Ranking nanobody variants against ribosomal RNA small subunit methyltransferase E

The target is ribosomal RNA small subunit methyltransferase E from Pseudomonadota: MRVIRIHTEEPLEAGREVELEPGPSRHLVRVLRQKKGHQLAVFNGDGYEYFGTITATGPGDRCCVAIEQRLEVNVESPLPITLVQAVARGDRMDWCIQKACELGVTGIRPVFTERTEVRLEGKRADKRQHHWQQVAVAACEQSGRVRVPTVQPPVALTSLDWPAGRRLHLDPKADRPLSRIEAPDKDGLVLTIGPEGGLTEAEVAWLERQDSSGVALGPRVLRTETAGPAAIAALQTVFGDWQ

The starting nanobody, numbered sequentially rather than by an antibody scheme: QVQLVETGGGLVQPGGSLRLSCTASGFTFSDSFMNWVRQAPGKGLEWLSGIYEGRGSTYYADSVKGRFTISRDNAKNTLYLQMNSLQPDDTAVYFCAKSEQLVPTSSLLKKGVDYWGQGTQVTVSS

Co-folded model of the target and the binder:
Amino acid sequence: MRVIRIHTEEPLEAGREVELEPGPSRHLVRVLRQKKGHQLAVFNGDGYEYFGTITATGPGDRCCVAIEQRLEVNVESPLPITLVQAVARGDRMDWCIQKACELGVTGIRPVFTERTEVRLEGKRADKRQHHWQQVAVAACEQSGRVRVPTVQPPVALTSLDWPAGRRLHLDPKADRPLSRIEAPDKDGLVLTIGPEGGLTEAEVAWLERQDSSGVALGPRVLRTETAGPAAIAALQTVFGDWQ
Amino acid sequence: QVQLVETGGGLVQPGGSLRLSCTASGFTFSDSFMNWVRQAPGKGLEWLSGIYEGRGSTYYADSVKGRFTISRDNAKNTLYLQMNSLQPDDTAVYFCAKSEQLVPTSSLLKKGVDYWGQGTQVTVSS
């Protein structure tokens, strides 16, 4: 039986009271039926977990929590992994984000590629990014993580603002298996996963000019939403906290 | 009958290290939440660290962050606390505690611990 864990964007400090924003407040009161005197854990992505007690649940279902103790949590992978994921259709993208978070991903960069079926711009892209960020938040609440991966706004692959780390892309034709890459430095890895139809030859050539190395992950064809999480699990096994 | 038996305490000089062990019996250890708690002379109970069931997440109080490491060996039904960079104010009786959840607050310590060990003395002194 685990204590209820709730994410907030508010600053947290032991010895202080916090008023939670409307979303988390309604979730606690209406869905989880929590009341004054109930204890819970709260996190805001700063790397700590906070234990506290609900001190008020109104008006308007707004929850106040007295923060009693800050805890260091040793749950975050020491291996930085950024997932550059071609946008998958519908709830396959949600599943990919959810599982990547469970497996310890550090950040997620959704991209559009030539063979990506989903096209989004403007307010629709903003709405999808917000949804994906909420999927990541929920995955952290459930998995016990205290740092929430940022899901960046989706951009074209060739407009990617590269994060730090050794750049890799899954390529079934690559000679080197993922398990045999050199150990990354402290900046970790950036892993690019193509859409269901694969990356075009031009896109693979572009990635190579961006100093990305092709790597293979087994002999079977993986669906795009499977490939990212599977690669993250393998990287955690070889270099991360699954050793 | 549930038993928790701490070992590994003793006298150590400032800056030294000790490893405490807690051997558990009478319950399914791998399903349990385990905690280390200490009581310094004349003081109340202080929660130090906890570990969730299985290969679960580890949690630390700020007072021991970076110096203490909690671990468990489920095959041997044993909980460990590796203590490094010990200081005189770490002098205390150290208890292993079984609970249904982490007990990091004083209210949870009072009500939420199912079973306590008898404790082992750690003394940090020149």

Every structure here is computed, and every verdict on binding comes from a prediction about the interface rather than a measurement.

1. Mutating the binder with Y59->L in CDR2 and L108->F in CDR3 gives a variant predicted to bind far worse than the starting design, our baseline. Y59 lies against target E49, L71 and V73, and L108 against target Q39 and F51, but the variant cannot be placed reliably on the target. One site loses an aromatic ring and the other gains one, so either could spoil the fit.

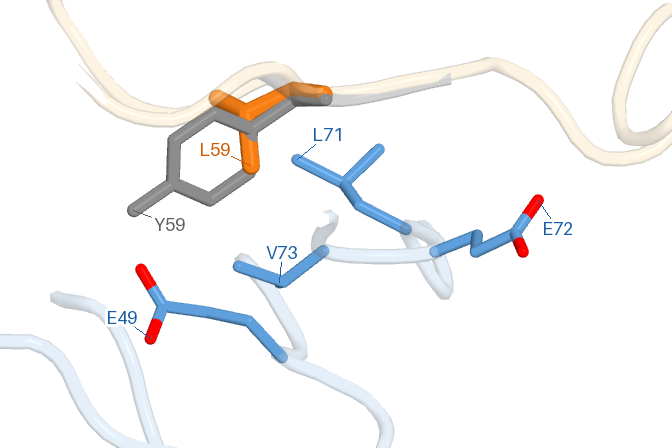
Y59->L is overlaid on the baseline pose near target E49, L71, E72 and V73, with the old side chain gray, the new one orange and target residues blue. The close-ups each come from a single predicted structure, whose polar contacts are dashed; the discussion ignores those that don't recur across predictions.

2. With P104->I in CDR3, predicted binding is much worse. The proline rests on target F51 and L71, whereas no dependable complex emerges with isoleucine. Both residues are nonpolar, which suggests that this patch needs proline's compact shape or the restraint it puts on the loop.

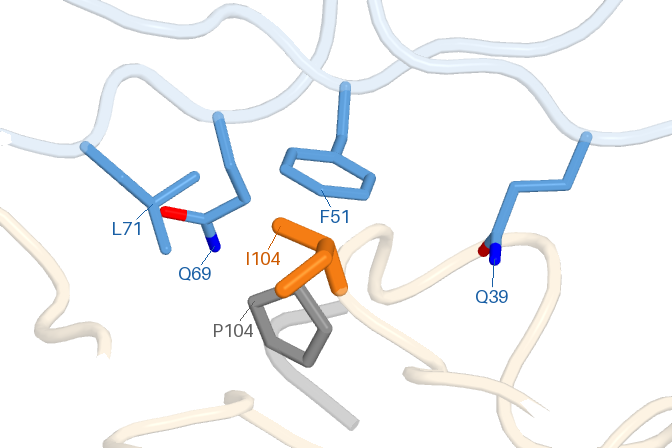
P104->I is shown with target Q39, F51, Q69 and L71.

3. The single CDR2 mutation Y59->R is predicted to bind far worse. Tyrosine covers target E49, L71 and V73, and with arginine the binding arrangement becomes uncertain. Arginine could in principle pair with E49, but a flexible, charged side chain is probably a poor substitute for a ring against the hydrophobic L71 and V73.

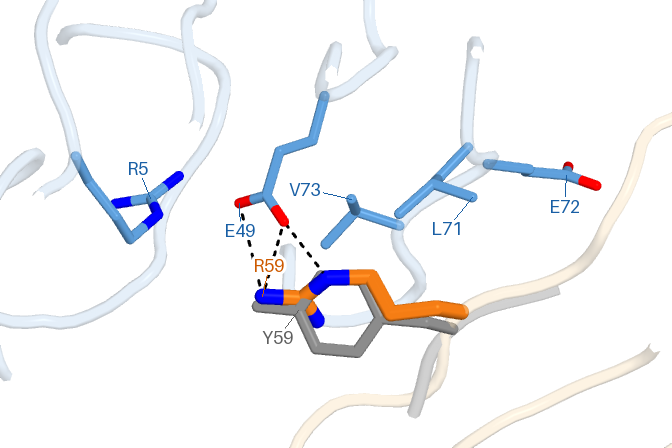
Y59->R appears beside target R5, E49, L71, E72 and V73.

4. Combining Y52->E in CDR2 with L108->Q in CDR3 makes predicted binding much worse. In the baseline, Y52 leans on target R2, and L108 on target Q39 and F51. The variant has no trustworthy placement from which to read new contacts. Both mutations trade packing surface for polar groups, and their effects cannot be separated here.

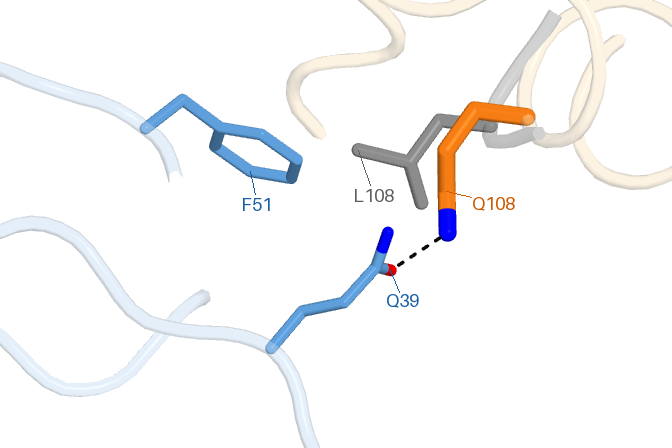
L108->Q is drawn with target Q39 and F51.

5. Y52->E, now paired with Q101->E in CDR3, is predicted to bind far worse. The original side chains meet target R2 and V3 respectively, while the variant finds no convincing position. Evidently, adding acids near a target arginine does not guarantee a useful salt bridge. Y52->E is a suspect because variant 4 shares it, but neither variant isolates it.

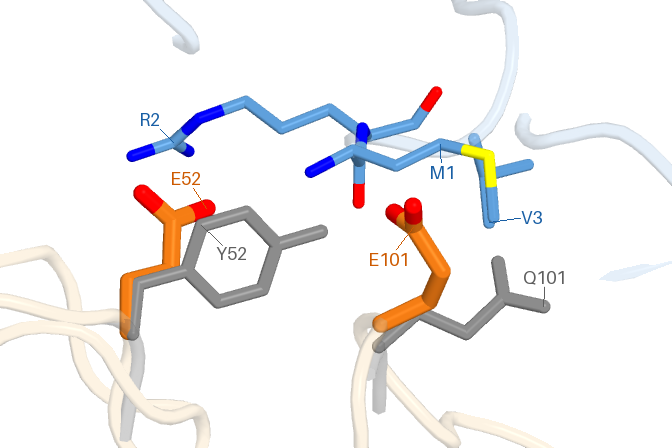
Q101->E and Y52->E are overlaid on the baseline pose beside target M1, R2 and V3.

6. Y52->M in CDR2 is predicted to bind better, and this variant becomes the baseline. Tyrosine presses against target R2, whereas methionine only grazes it, so added contact does not explain the gain. One possibility is that a flexible, uncharged side chain lets the target's N-terminal segment settle more comfortably.

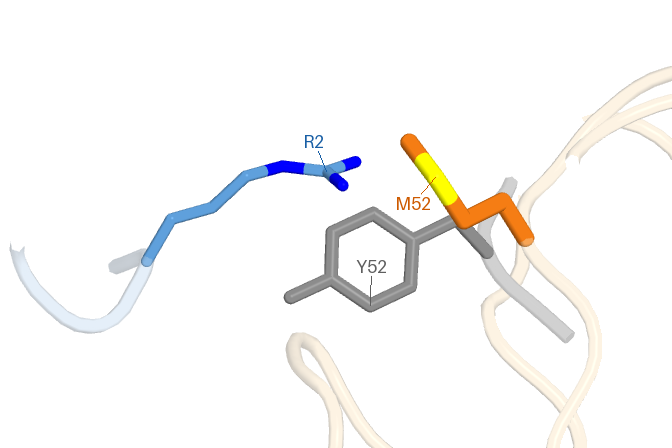
Y52->M is shown next to target R2.

7. Introducing T105->Y in CDR3 leaves predicted binding far worse than that of the new baseline. Threonine hydrogen bonds to target Q39 and sits against target E68; with tyrosine, the complex is no longer modelled with confidence. Tyrosine keeps a hydroxyl but carries it much farther from the backbone, so it probably misses Q39 and crowds the site.

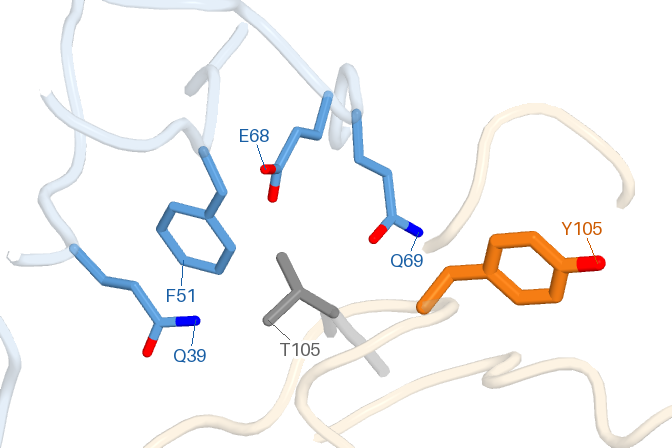
T105->Y appears among target Q39, F51, E68 and Q69.

8. A variant carrying Y59->W in CDR2 and Q101->I in CDR3 is predicted to bind much worse. In the current baseline, Y59 contacts target L71 and V73, while Q101 touches target V3 and hydrogen bonds to its backbone. The variant's own contacts are too uncertain to read. Isoleucine's side chain cannot make that hydrogen bond, and tryptophan may be too bulky, but neither can be blamed alone.

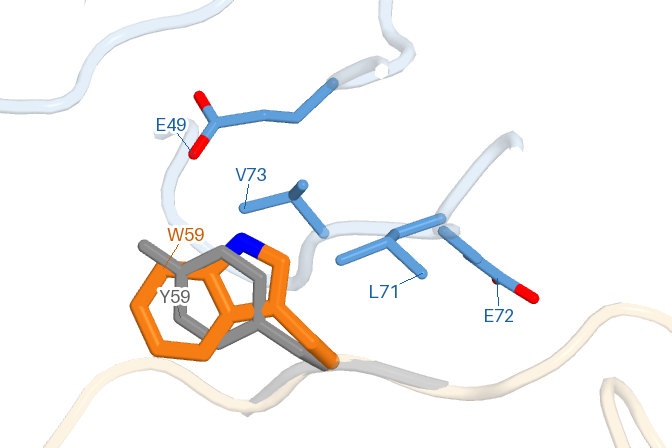
Y59->W is overlaid on the baseline pose with target E49, L71, E72 and V73.

9. Predicted binding is better with S57->A in CDR2, which joins Y52->M in the baseline. Serine and alanine both sit against target V75. The likely benefit is a better chemical match: valine's side chain offers a hydroxyl no partner, while a methyl group suits it and is easier to remove from water.

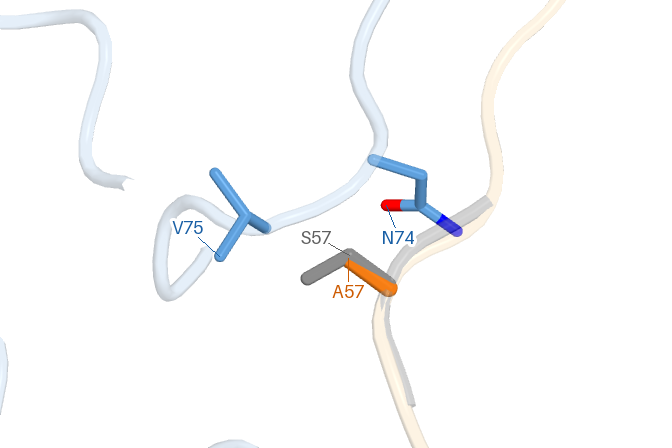
S57->A is drawn beside target N74 and V75.

10. P104->L in CDR3 is predicted to bind far worse. Proline's contact with target F51 and L71 gives way to an ill-defined complex, as it does with isoleucine. That both larger hydrophobic residues fare poorly strengthens the inference that shape or loop geometry matters here.

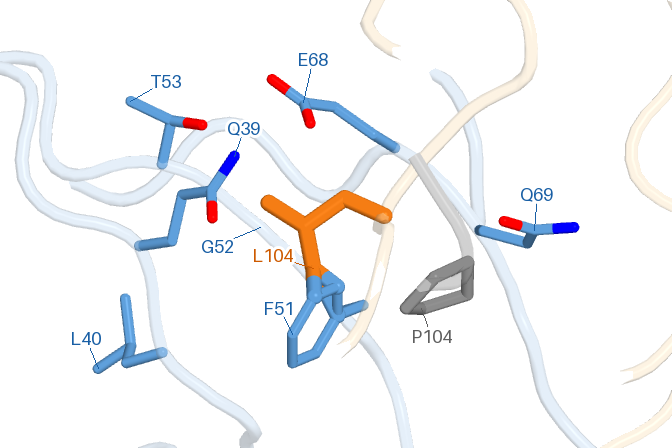
P104->L is shown with target residues including Q39, F51, E68 and Q69.

11. For Y59->I in CDR2, the prediction is much worse binding. Tyrosine spans target L71 and V73, but the isoleucine variant has no reliable binding mode. Hydrophobicity alone therefore seems insufficient, perhaps because a short, branched side chain cannot reproduce the reach and flat face of the ring.

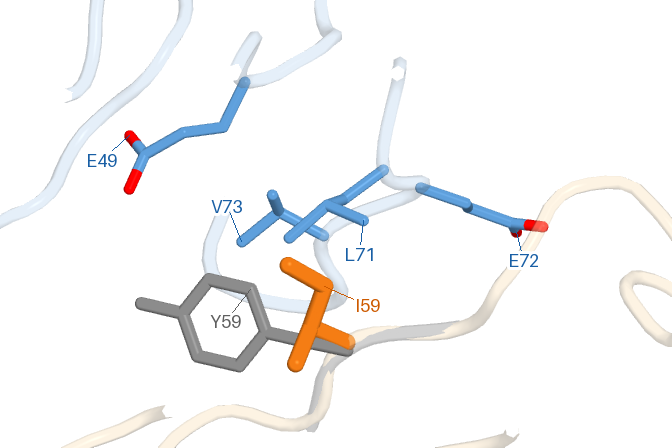
Y59->I is overlaid on the baseline pose near target E49, L71, E72 and V73.

12. Together, L102->M and L108->Q in CDR3 are predicted to bind far worse. M102 keeps the contact that L102 makes with target F51. Q108 still meets target Q39 but loses leucine's contact with F51, and the unmutated binder residue Q101 loses its hydrogen bond to the backbone of target V3. The pair may thus disturb the loop beyond the mutated sites, though each mutation's share is unclear.

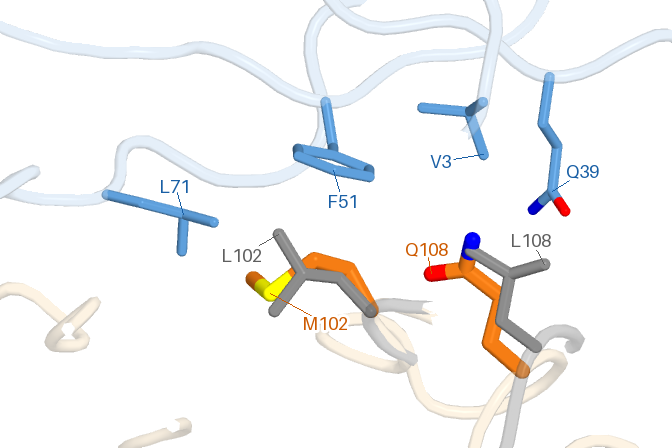
L108->Q and L102->M appear with target V3, Q39, F51 and L71.

13. With F33->T in CDR1 and E53->N in CDR2, the nanobody is predicted to bind better, and both mutations enter the baseline. Beforehand, F33 brushes target R2 and E53 forms a salt bridge with it; neither replacement contacts the target consistently. The contacts do not explain the gain, and neither mutation can take sole credit. An exposed salt bridge often contributes little because water competes for both charges, which may be why this one is dispensable.

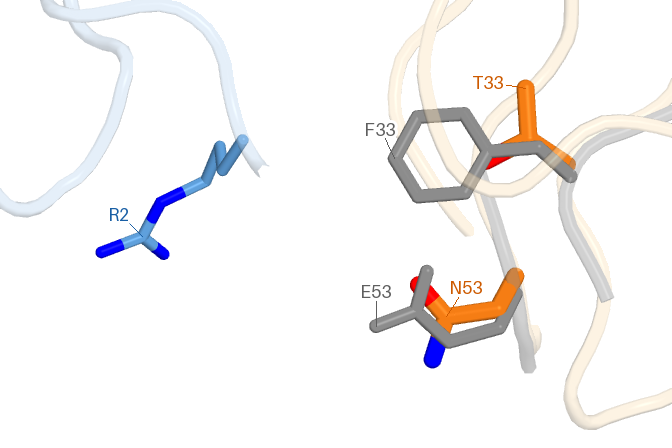
E53->N and F33->T are drawn with target R2.

14. On its own, L108->Q in CDR3 is predicted to bind worse, so the leucine stays. Leucine reaches target Q39 and F51, while glutamine retains only Q39, pointing to lost hydrophobic packing on the F51 ring as the cost. The drop is smaller than in variants 4 and 12. Their partner mutations may have added to the damage, although the baselines also differ.

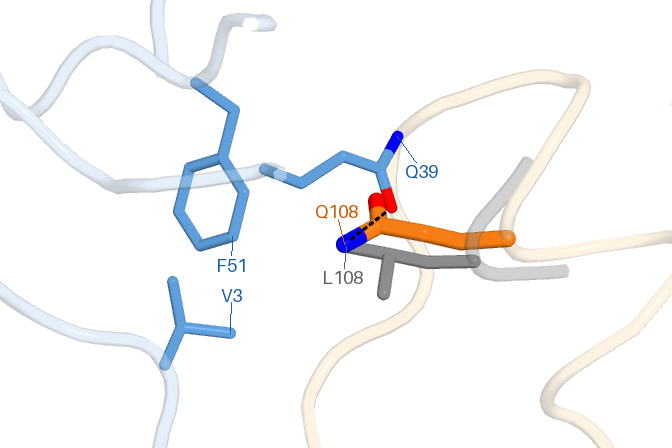
L108->Q is shown beside target V3, Q39 and F51.

The best design overall carries F33->T, Y52->M, E53->N and S57->A, has a confidently modelled interface, and is predicted to bind far better than the start: QVQLVETGGGLVQPGGSLRLSCTASGFTFSDSTMNWVRQAPGKGLEWLSGIMNGRGATYYADSVKGRFTISRDNAKNTLYLQMNSLQPDDTAVYFCAKSEQLVPTSSLLKKGVDYWGQGTQVTVSS

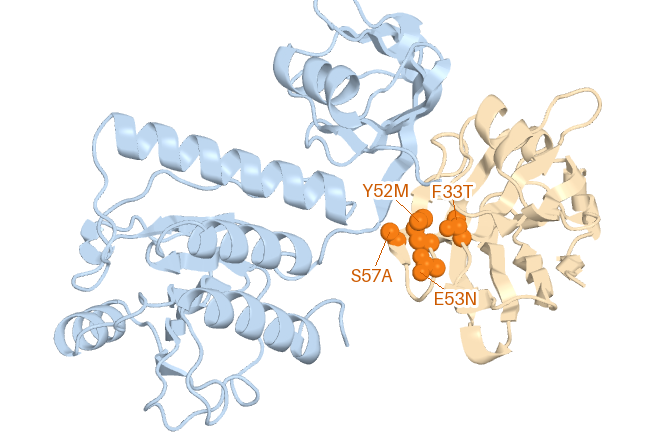
The whole final complex shows the target in pale blue and the binder in pale orange, with side chains that differ from the start as orange spheres.

The predictions favor a binder that covers the target's hydrophobic strand residues F51, L71 and V73 with closely fitting side chains. On the binder, that means tyrosine at 59, proline at 104 and leucine at 108, accompanied by L102 and framework W47. A small polar residue suits 105, where threonine hydrogen bonds to target Q39. Glutamine at 101, mutated only in combinations, bonds to the backbone of target M1 and V3 in the best design.

Along the target's strand, binder T58 and Y60 pair backbone to backbone with N74 and E72 respectively. Binder D62 forms a salt bridge with target R70, and binder K65 hydrogen bonds to target Y48, despite lying near the like charge of R70. No variant tests these positions.

Elsewhere, the predictions favor a small nonpolar residue at binder 57 against target V75, and the uncharged, nonaromatic set of T33, M52 and N53 at the binder positions that initially meet target R2. They disfavor replacing Y59 or P104, even with other hydrophobic residues, putting a bulky ring at 105, making 108 polar, and the tested combinations that add acids near R2.